Student: The site on this target mixes chemistries: oily leucines and methionines lie on helices beside polar side chains, with positively charged arginines close by. A binder has to bury grease without stranding charge. The target is the RsbT co-antagonist protein RsbRD N-terminal domain-containing protein from a Kiritimatiellaceae bacterium, and its sequence is: MKNLNDDHIEMIDRWLGQYNTNYPENRINDEDRVFKFFDNILQSEIQFKDRANKPSIKEGVKTVYSLLDCMSHLAPYYKRKYEHLLTPLAESLTFDIQEFESRQESKTSIGQGQVLETTLLINEWQKLTHTEPSPSKEGAFDSFVRLLYQLRDPEYHQDHHELLISRAIEMKQRMESNLGQAADRS
The binder is a 94-residue minibinder, which starts as: SEEEDRKKAKEALQEIAKILKKAKEEGNYGVGFEEVRKILKKFAGKKSLGQDIRLLVAFLLVLVDDYIKDGDDDKDEDIDEMEDIVALLISMLN

Backbone model:
């Protein structure tokens, strides 16, 4: 296992033990497949968040306010000269960040990369357990999704992924429908 | 042939990337997106491209369909996501 450390191995083994104890009728027998899957998916992490390519408007506002703070220590001539330019800029940027944050609060925080990645988890789940995943709180598949995030960040604290799982199930069905319609022509 | 299909798919995806970039730069949202949809449907049906590529094309097709149907206030963010998938597909076809 090239990308799994000892803590990862312990976490996956604990999850497998708990799952197999709670769901003996759908026991995961191919444990090596599980370790290989997580080894691969940790290496191949989908980077859509890392391509969130906007310098934060917050960073722009912070920079302008830092300049204004520096100017408070300048000779009165330089303060007067530049304050009239920078204060309106800082106010305009502050307004823009408030508008931007308001829009982000009204949208779900779920990115399409997370949805795509979760469809990969659905595919592996079906192969491992021969069952369909459910978005149920505290469900077995929910714990499988949580395991992935905990492997990436041991301080991960979100307990429930109902919306993400529901979107991934729907996305997978729509993807399969698109493939089915296209295949009728080939 | 498989190699010819991959070459055609890569060239088409490069043109799709240009459409997406132009939409953001010029505010011509929606222009050419029906043609993008038609192209993606064609490649989703090309079994010679392999399952991994076809699944990502099917995923991108869902994103394009949603964009055409609804289009929201954050159209640049939606297009950024589509651009990321196009770039991934092009790299897989190299």
């Amino acid at each position: 296992m090239k990308n799994l450390n000892d803590d990862h191995i312990e976490m996956i083994d604990r999850w497998l033990g708990q799952y197999n104890t709670n769901y003996p009728e759908n026991r995961i027998n191919d444990e090596d497949r599980v370790f290989k899957f997580f080894d691969n998916i940790l290496q191949s992490e989908i980077q859509f968040k890392d391509r969130a390519n906007k310098p934060s408007i917050k960073e722009g506002v912070k920079t302008v306010y830092s300049l204004l703070d520096c100017m408070s220590h300048l000779a009165p001539y330089y303060k007067r000269k530049y304050e009239h330019l920078l204060t309106p800029l800082a106010e305009s940027l502050t307004f823009d960040i408030q508008e931007f944050e308001s829009r982000q609060e009204s949208k779900t925080s779920i990115g399409q990369g997370q949805v795509l990645e979760t469809t990969l988890l659905i595919n592996e789940w079906q192969k491992l357990t021969h069952t369909e995943p459910s978005p149920s709180k505290e469900g077995a598949f929910d714990s499988f999704v949580r395991l992935l995030y905990q492997l990436r960040d041991p301080e991960y604290h979100q307990d429930h992924h109902e919306l993400l799982i529901s979107r991934a199930i729907e996305m997978k069905q729509r993807m399969e429908s698109n493939l089915g319609q296209a295949a009728d022509r080939s | 042939s498989e190699e010819e299909d991959r070459k055609k798919a890569k060239e088409a995806l490069q043109e799709i990337a240009k459409i997406l970039k132009k939409a953001k730069e010029e505010g011509n949202y929606g222009v050419g997106f029906e043609e993008v949809r038609k192209i993606l449907k064609k490649f989703a049906g090309k079994k010679s491209l392999g399952q991994d590529i076809r699944l990502l094309v099917a995923f991108l097709l869902v994103l394009v369909d949603d964009y055409i149907k609804d289009g929201d206030d954050d159209k640049d963010e939606d297009i950024d996501e589509m651009e990321d998938i196009v770039a991934l597909l092009i790299s897989m076809l190299n």

Tutor: One caution first: every structure and binding effect we discuss is a model's prediction, not a laboratory result. In the starting pose, binder helix 3 lies along the target's helices, while binder helix 4 reaches the target loop around F48 and R51.

Student: Take A58V+F59K, both on helix 3. A58 packs against M175 and L179 and its backbone hydrogen-bonds to N178; F59 sits among Q112, L116, M171 and M175. What happens?

Tutor: The pair is expected to hurt badly, so the start remains the running best. The model no longer places the binder with confidence, leaving no new contacts to read. A likely reason is lysine's charge in F59's mostly oily surroundings, though A58V may share the blame.

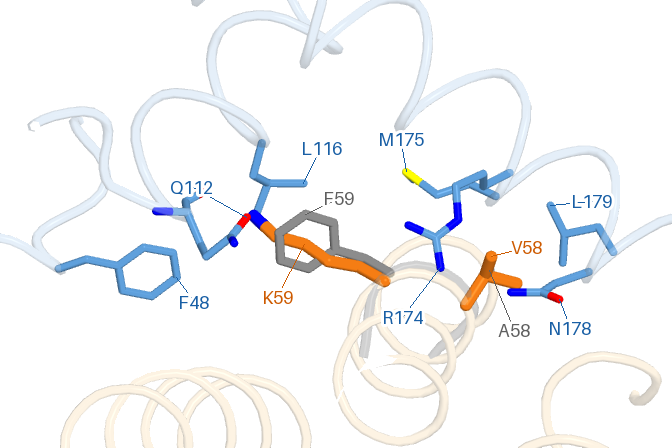
Close-up of A58V+F59K laid onto the earlier design's pose, old side chains gray, new ones orange and target residues blue, including L116, M175 and L179. Dashes in these pictures mark polar contacts in a single prediction; the text follows the consensus of the predictions, so the two can differ.

Student: Next, A44I+I68P. A44, on helix 2, only grazes the target's L179 and A182, and I68, on helix 3, has no steady contact. Does more grease at 44 matter?

Tutor: Predicted binding is unchanged, and neither swap is kept. I44 does pack against N178, L179 and A182, while P68 still meets nothing on the target. The contacts don't explain why the larger side chain brings no gain.

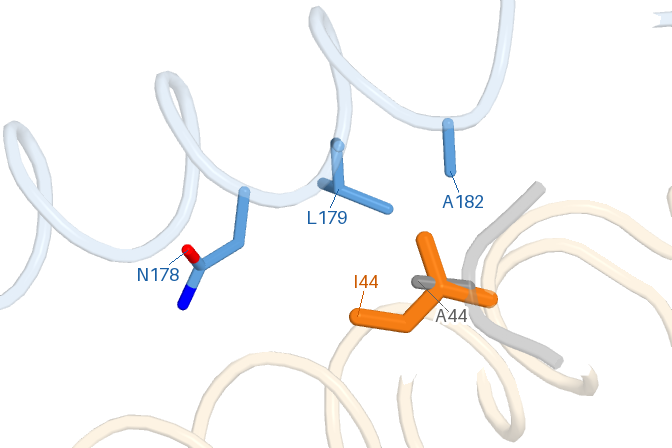
Close-up of A44I with target residues N178, L179 and A182.

Student: What about L55Q+G71S? L55 is on helix 3 and packs against M175; G71 is in a loop, away from the target.

Tutor: Predicted affinity rises, and this mutant becomes the running best. Q55 touches N123, M175 and L179 only lightly, and S71 makes no steady contact, so the gain doesn't come from tighter packing. Perhaps a polar side chain suits the mixed surroundings near N123 better, but the two swaps aren't separated.

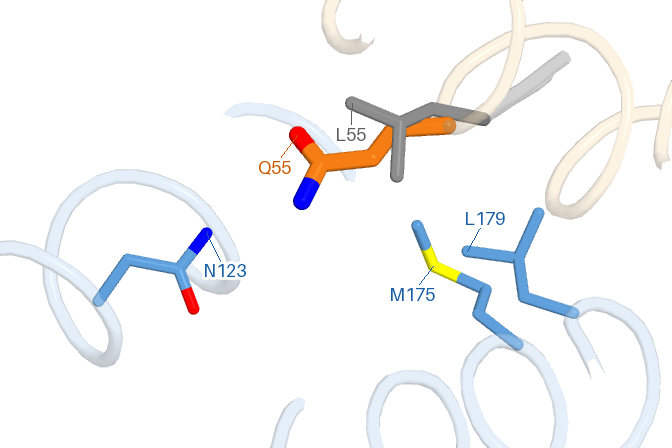
Close-up of L55Q with target residues N123, M175 and L179.

Student: Now L61V+L63A+E81P. On helix 3, L61 packs against N178 and L63 against Q112. E81, on helix 4, also packs against Q112.

Tutor: Predicted affinity falls sharply, so the running best stands. V61 and P81 keep their partners, A63 loosens its hold on Q112, and F59 even gains V115. Those contacts hardly account for so large a drop. Proline fits poorly inside a helix, which may be part of it, but no single swap can be blamed.

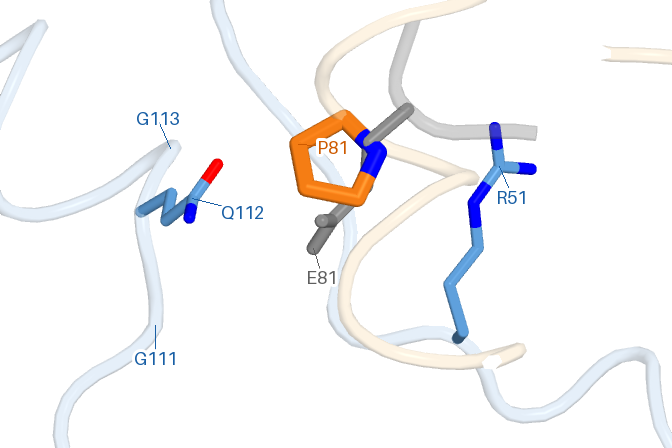
Close-up of E81P with target residues R51, G111, Q112 and G113.

Student: D65A+D66A removes two acids from helix 3. D65 lightly touches R174 and N178, while D66 forms a salt bridge with R174. How does that fare?

Tutor: Much worse, by prediction: binding is strongly reduced and the mutant is dropped. The model loses its confident placement of the binder. Alanine can't offer the negative charge that pairs with R174, which probably matters here, although the two positions change together.

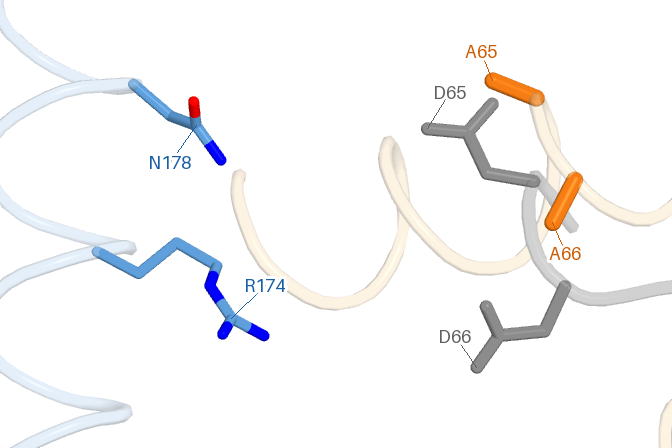
Close-up of D65A+D66A with target residues R174 and N178.

Student: And D70N+D84E? D70 is a loop residue without steady contact; D84, on helix 4, packs against F48.

Tutor: No real change is predicted, so the running best stays put. E84 keeps F48, adds packing on K49, and its side chain hydrogen-bonds to K49's backbone. N70 still meets nothing. Since glutamate keeps the negative charge, a neutral result is plausible, even if the extra contacts earn nothing.

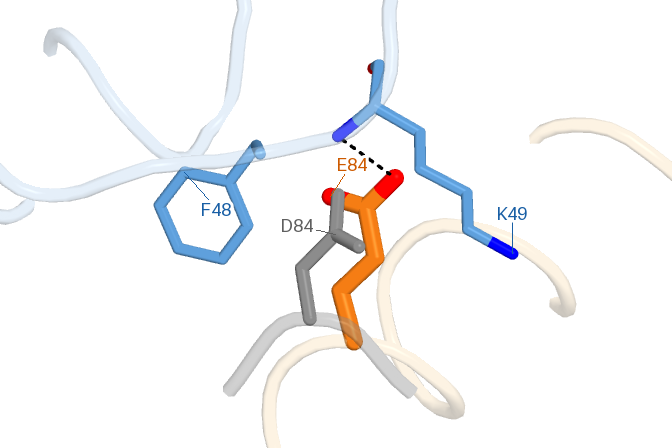
Close-up of D84E with target residues F48 and K49.

Student: Then R54Q+A58G, both on helix 3. R54 packs against L179, next to A58's contacts with M175, L179 and N178.

Tutor: This mutant is expected to hurt a great deal and isn't carried forward. Q54 still packs against L179, but G58 only brushes M175, N178 and L179, and the backbone hydrogen bond to N178 is gone. V62 gains M175, while D72 loses its salt bridge with K107. Glycine has no side chain to pack, a possible cause that the pairing leaves unproven.

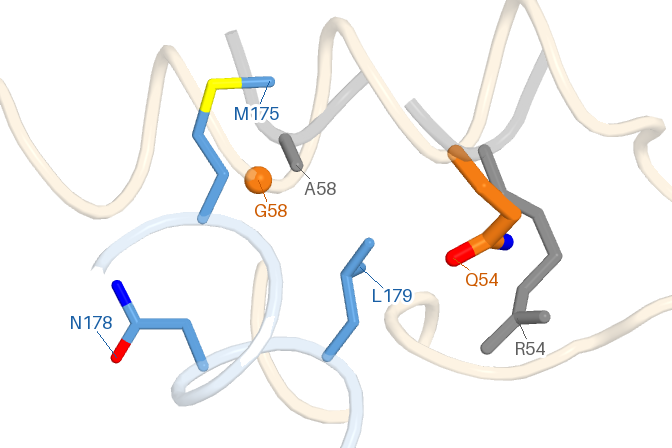
Close-up of R54Q+A58G with target residues M175, N178 and L179.

Student: F59M+D72G+E81D swaps phenylalanine for a flexible oily residue, removes the loop acid that pairs with K107, and shortens the acid at 81. Where does that land?

Tutor: Level with the running best, which is therefore kept. The pose shifts: M59 holds L116 and M175 but trades Q112 and M171 for T119 and L120. D81 keeps Q112 and adds L116 and a salt bridge with R51, while G72 loses K107. Methionine is still oily, which may help the shifted pose hold up.

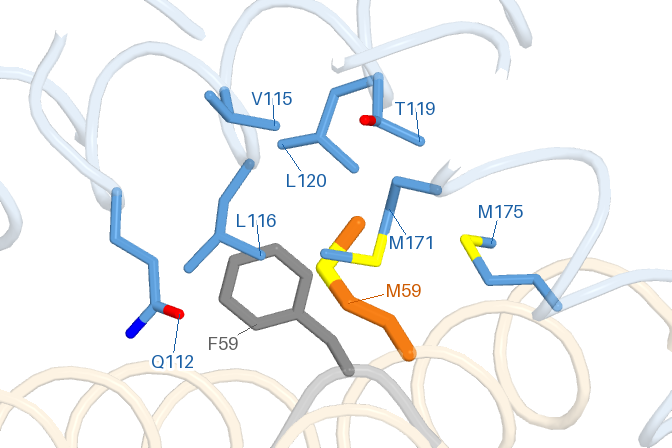
Close-up of F59M with target residues including L116, T119, L120 and M175.

Student: V62F+E77Q+E81T is next. V62, on helix 3, packs against M171 and R174; E77, in a loop, lightly touches R51 and Q104; E81 still packs against Q112.

Tutor: Predicted binding is heavily reduced, and the mutant is set aside. No confident placement survives. Phenylalanine is much bulkier than valine and may not fit beside M171 and R174, but three swaps at once leave that open.

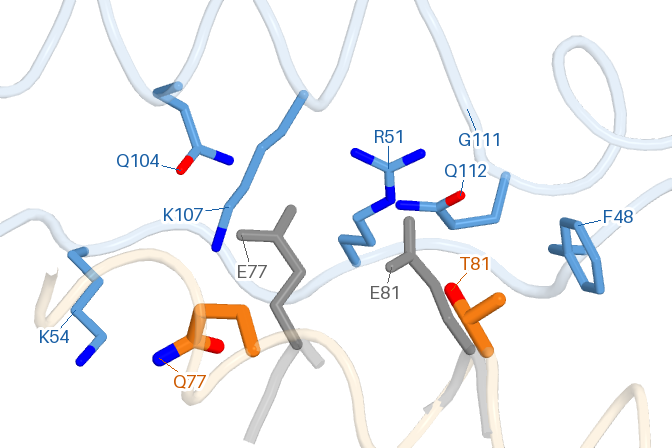
Close-up of E77Q+E81T laid onto the earlier design's pose, with target residues including R51, Q104 and Q112.

Student: What if the acids go altogether, with E77T+E81L+D84L?

Tutor: A large loss is predicted, and the running best is unchanged. Again the model can't settle on a pose. The three swaps strip negative charge from the side of the binder facing positive R51, a reasonable suspect, though the mutant can't say which acid matters.

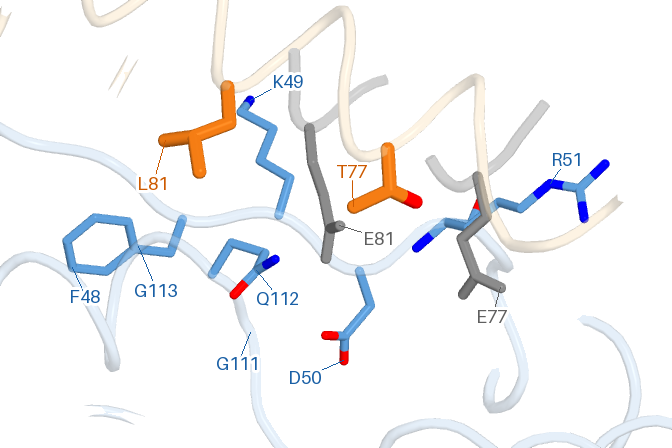
Close-up of E77T+E81L with target residues including F48, R51 and Q112.

Student: E77Y+E81N+I85V also removes two of those acids, but leaves D84 alone. I85, on helix 4, packs against F48.

Tutor: This one is expected to help, and it becomes the running best. Y77 gives up the light touches on R51 and Q104, N81 keeps Q112 and adds F48, and V85 stays on F48. Asparagine is polar but uncharged, which may suit Q112. The gain still belongs to the trio, not to any one swap.

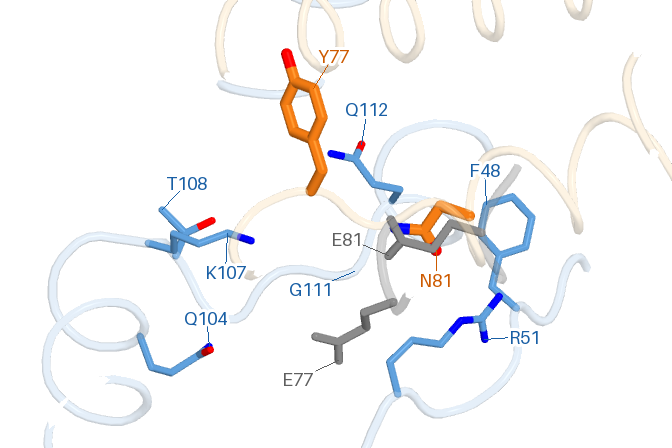
Close-up of E77Y+E81N with target residues including F48, R51, Q104 and Q112.

Student: Now K7R+F59M+D80E. K7, on helix 1, has no steady contact. D80, on helix 4, packs against R51, forms a salt bridge with it, and hydrogen-bonds to it through its backbone.

Tutor: Predicted affinity falls, so nothing is carried forward. M59 again moves toward T119 and L120 as the pose shifts, and E80 loses R51 entirely. D84 also loses its hydrogen bond to K49's backbone, while D52 gains a salt bridge with K127. Glutamate has the same charge as aspartate but is longer, so its reach may fit less well; F59M could contribute too.

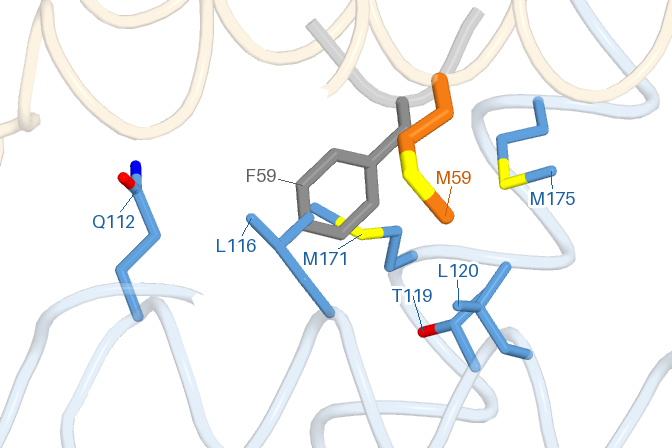
Close-up of F59M with target residues including Q112, L116, T119 and L120.

Student: F59Y+L61R keeps an aromatic ring at 59 and puts a positive charge at 61, beside N178. Does the ring suffice?

Tutor: Not in this pairing: predicted binding is greatly reduced, and the confident pose disappears. Tyrosine's hydroxyl adds polarity next to L116, M171 and M175, which may be unwelcome, but arginine at 61 could equally be at fault. The running best holds.

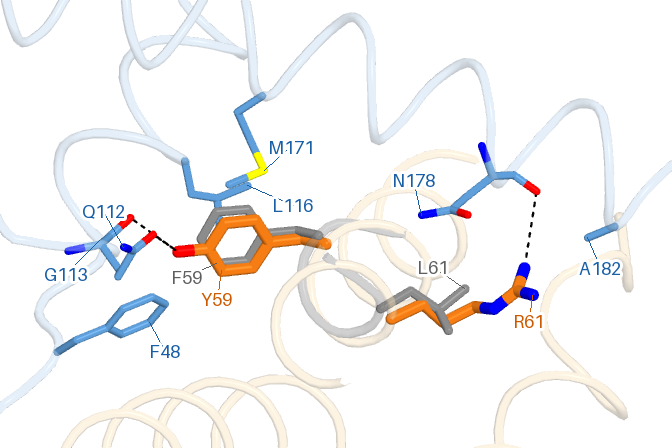
Close-up of F59Y+L61R with target residues including Q112, L116, M171 and N178.

Student: And F59S+D80L, a small polar residue at 59 and an oily one at 80?

Tutor: Predicted affinity drops steeply, and the mutant is rejected. The binder has no confident placement. Serine is too small and polar to replace phenylalanine's oily bulk, a likely factor, while D80L also removes the charge that pairs with R51.

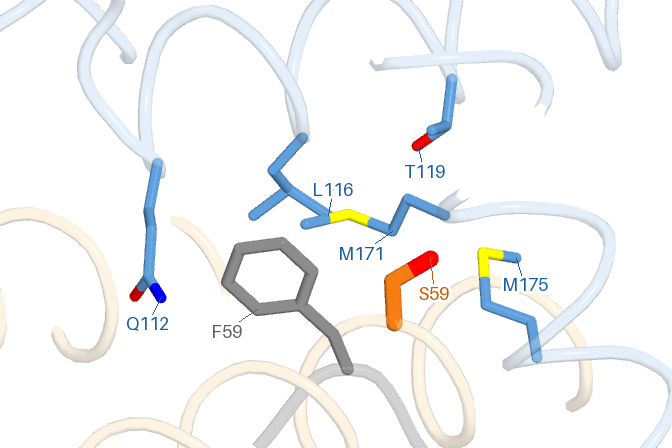
Close-up of F59S with target residues Q112, L116, T119, M171 and M175.

Student: F59I+Y77S keeps 59 oily but without a ring. Y77 has no steady contact to lose.

Tutor: The mutant is still expected to hurt severely, so the running best remains. I59 keeps M175 and picks up T119, but loses Q112, L116 and M171. The pose shifts, and R54, L56 and L63 lose their packing on L179, L116 and Q112. Isoleucine is smaller than phenylalanine and not aromatic, which probably leaves the site less well filled.

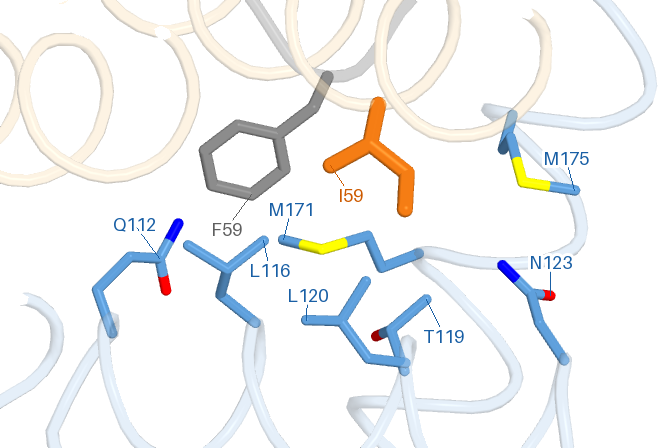
Close-up of F59I with target residues including L116, T119, M171 and M175.

Student: Finally, S1G+D80E+D84A. S1 is clear of the target. D84 packs against F48, forms a salt bridge with R51, and its side chain hydrogen-bonds to K49's backbone.

Tutor: Predicted binding is much reduced, and the running best survives. E80 packs on K49 instead of R51, and A84 meets only I46. N81 gains a hydrogen bond to K49's backbone, but both N81 and F59 lose Q112. Losing D84's charge opposite R51 is a plausible cause, with D80E possibly adding to it.

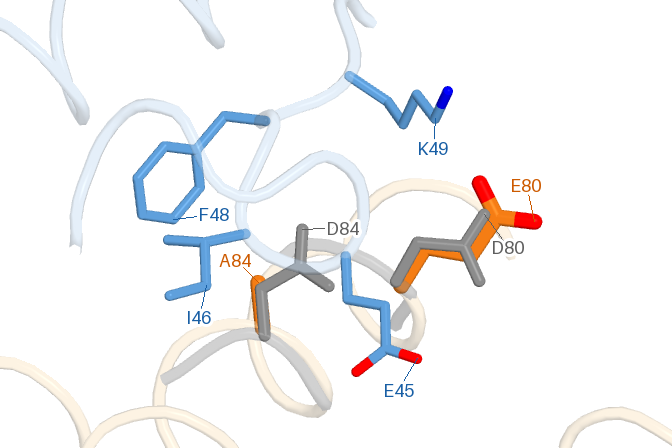
Close-up of D80E+D84A, the old binder laid onto the new pose, with target residues E45, I46, F48 and K49.

Student: So which design finishes on top?

Tutor: The one carrying L55Q+G71S+E77Y+E81N+I85V, predicted to bind far better than the start: SEEEDRKKAKEALQEIAKILKKAKEEGNYGVGFEEVRKILKKFAGKKSLGQDIRQLVAFLLVLVDDYIKDSDDDKDYDIDNMEDVVALLISMLN

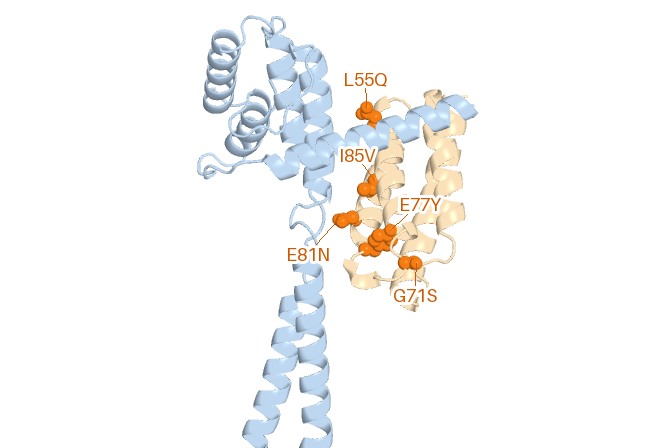
The whole final complex, target pale blue and binder pale orange, with the side chains that differ from the start as orange spheres.

Student: What does this target want from a binder, then?

Tutor: The predictions favor an oily, well-fitted helix 3. Phenylalanine at 59 is the safest choice against L116, M171 and M175: methionine gives mixed results, and every mutant with lysine, tyrosine, serine or isoleucine there does far worse. Keep alanine at 58, since the mutants with valine or glycine both fail, and keep valine at 62 and leucines at 61 and 63, though their swaps were never tested alone. Glutamine at 55 appears only in a winning pair.

Acids belong opposite the target's arginines: D66 for R174, D80 and D84 for R51. Glutamate looks tolerable at 84, but at 80 it loses R51 both times. At 81, asparagine is part of a gain and aspartate part of a neutral mutant, while proline, threonine and leucine appear only in failures. Valine at 85 keeps the oily contact with F48. Avoid charge or small polar groups at 59, and avoid removing the acids that face R174 and R51. Where swaps came together, treat these as leads, not proof.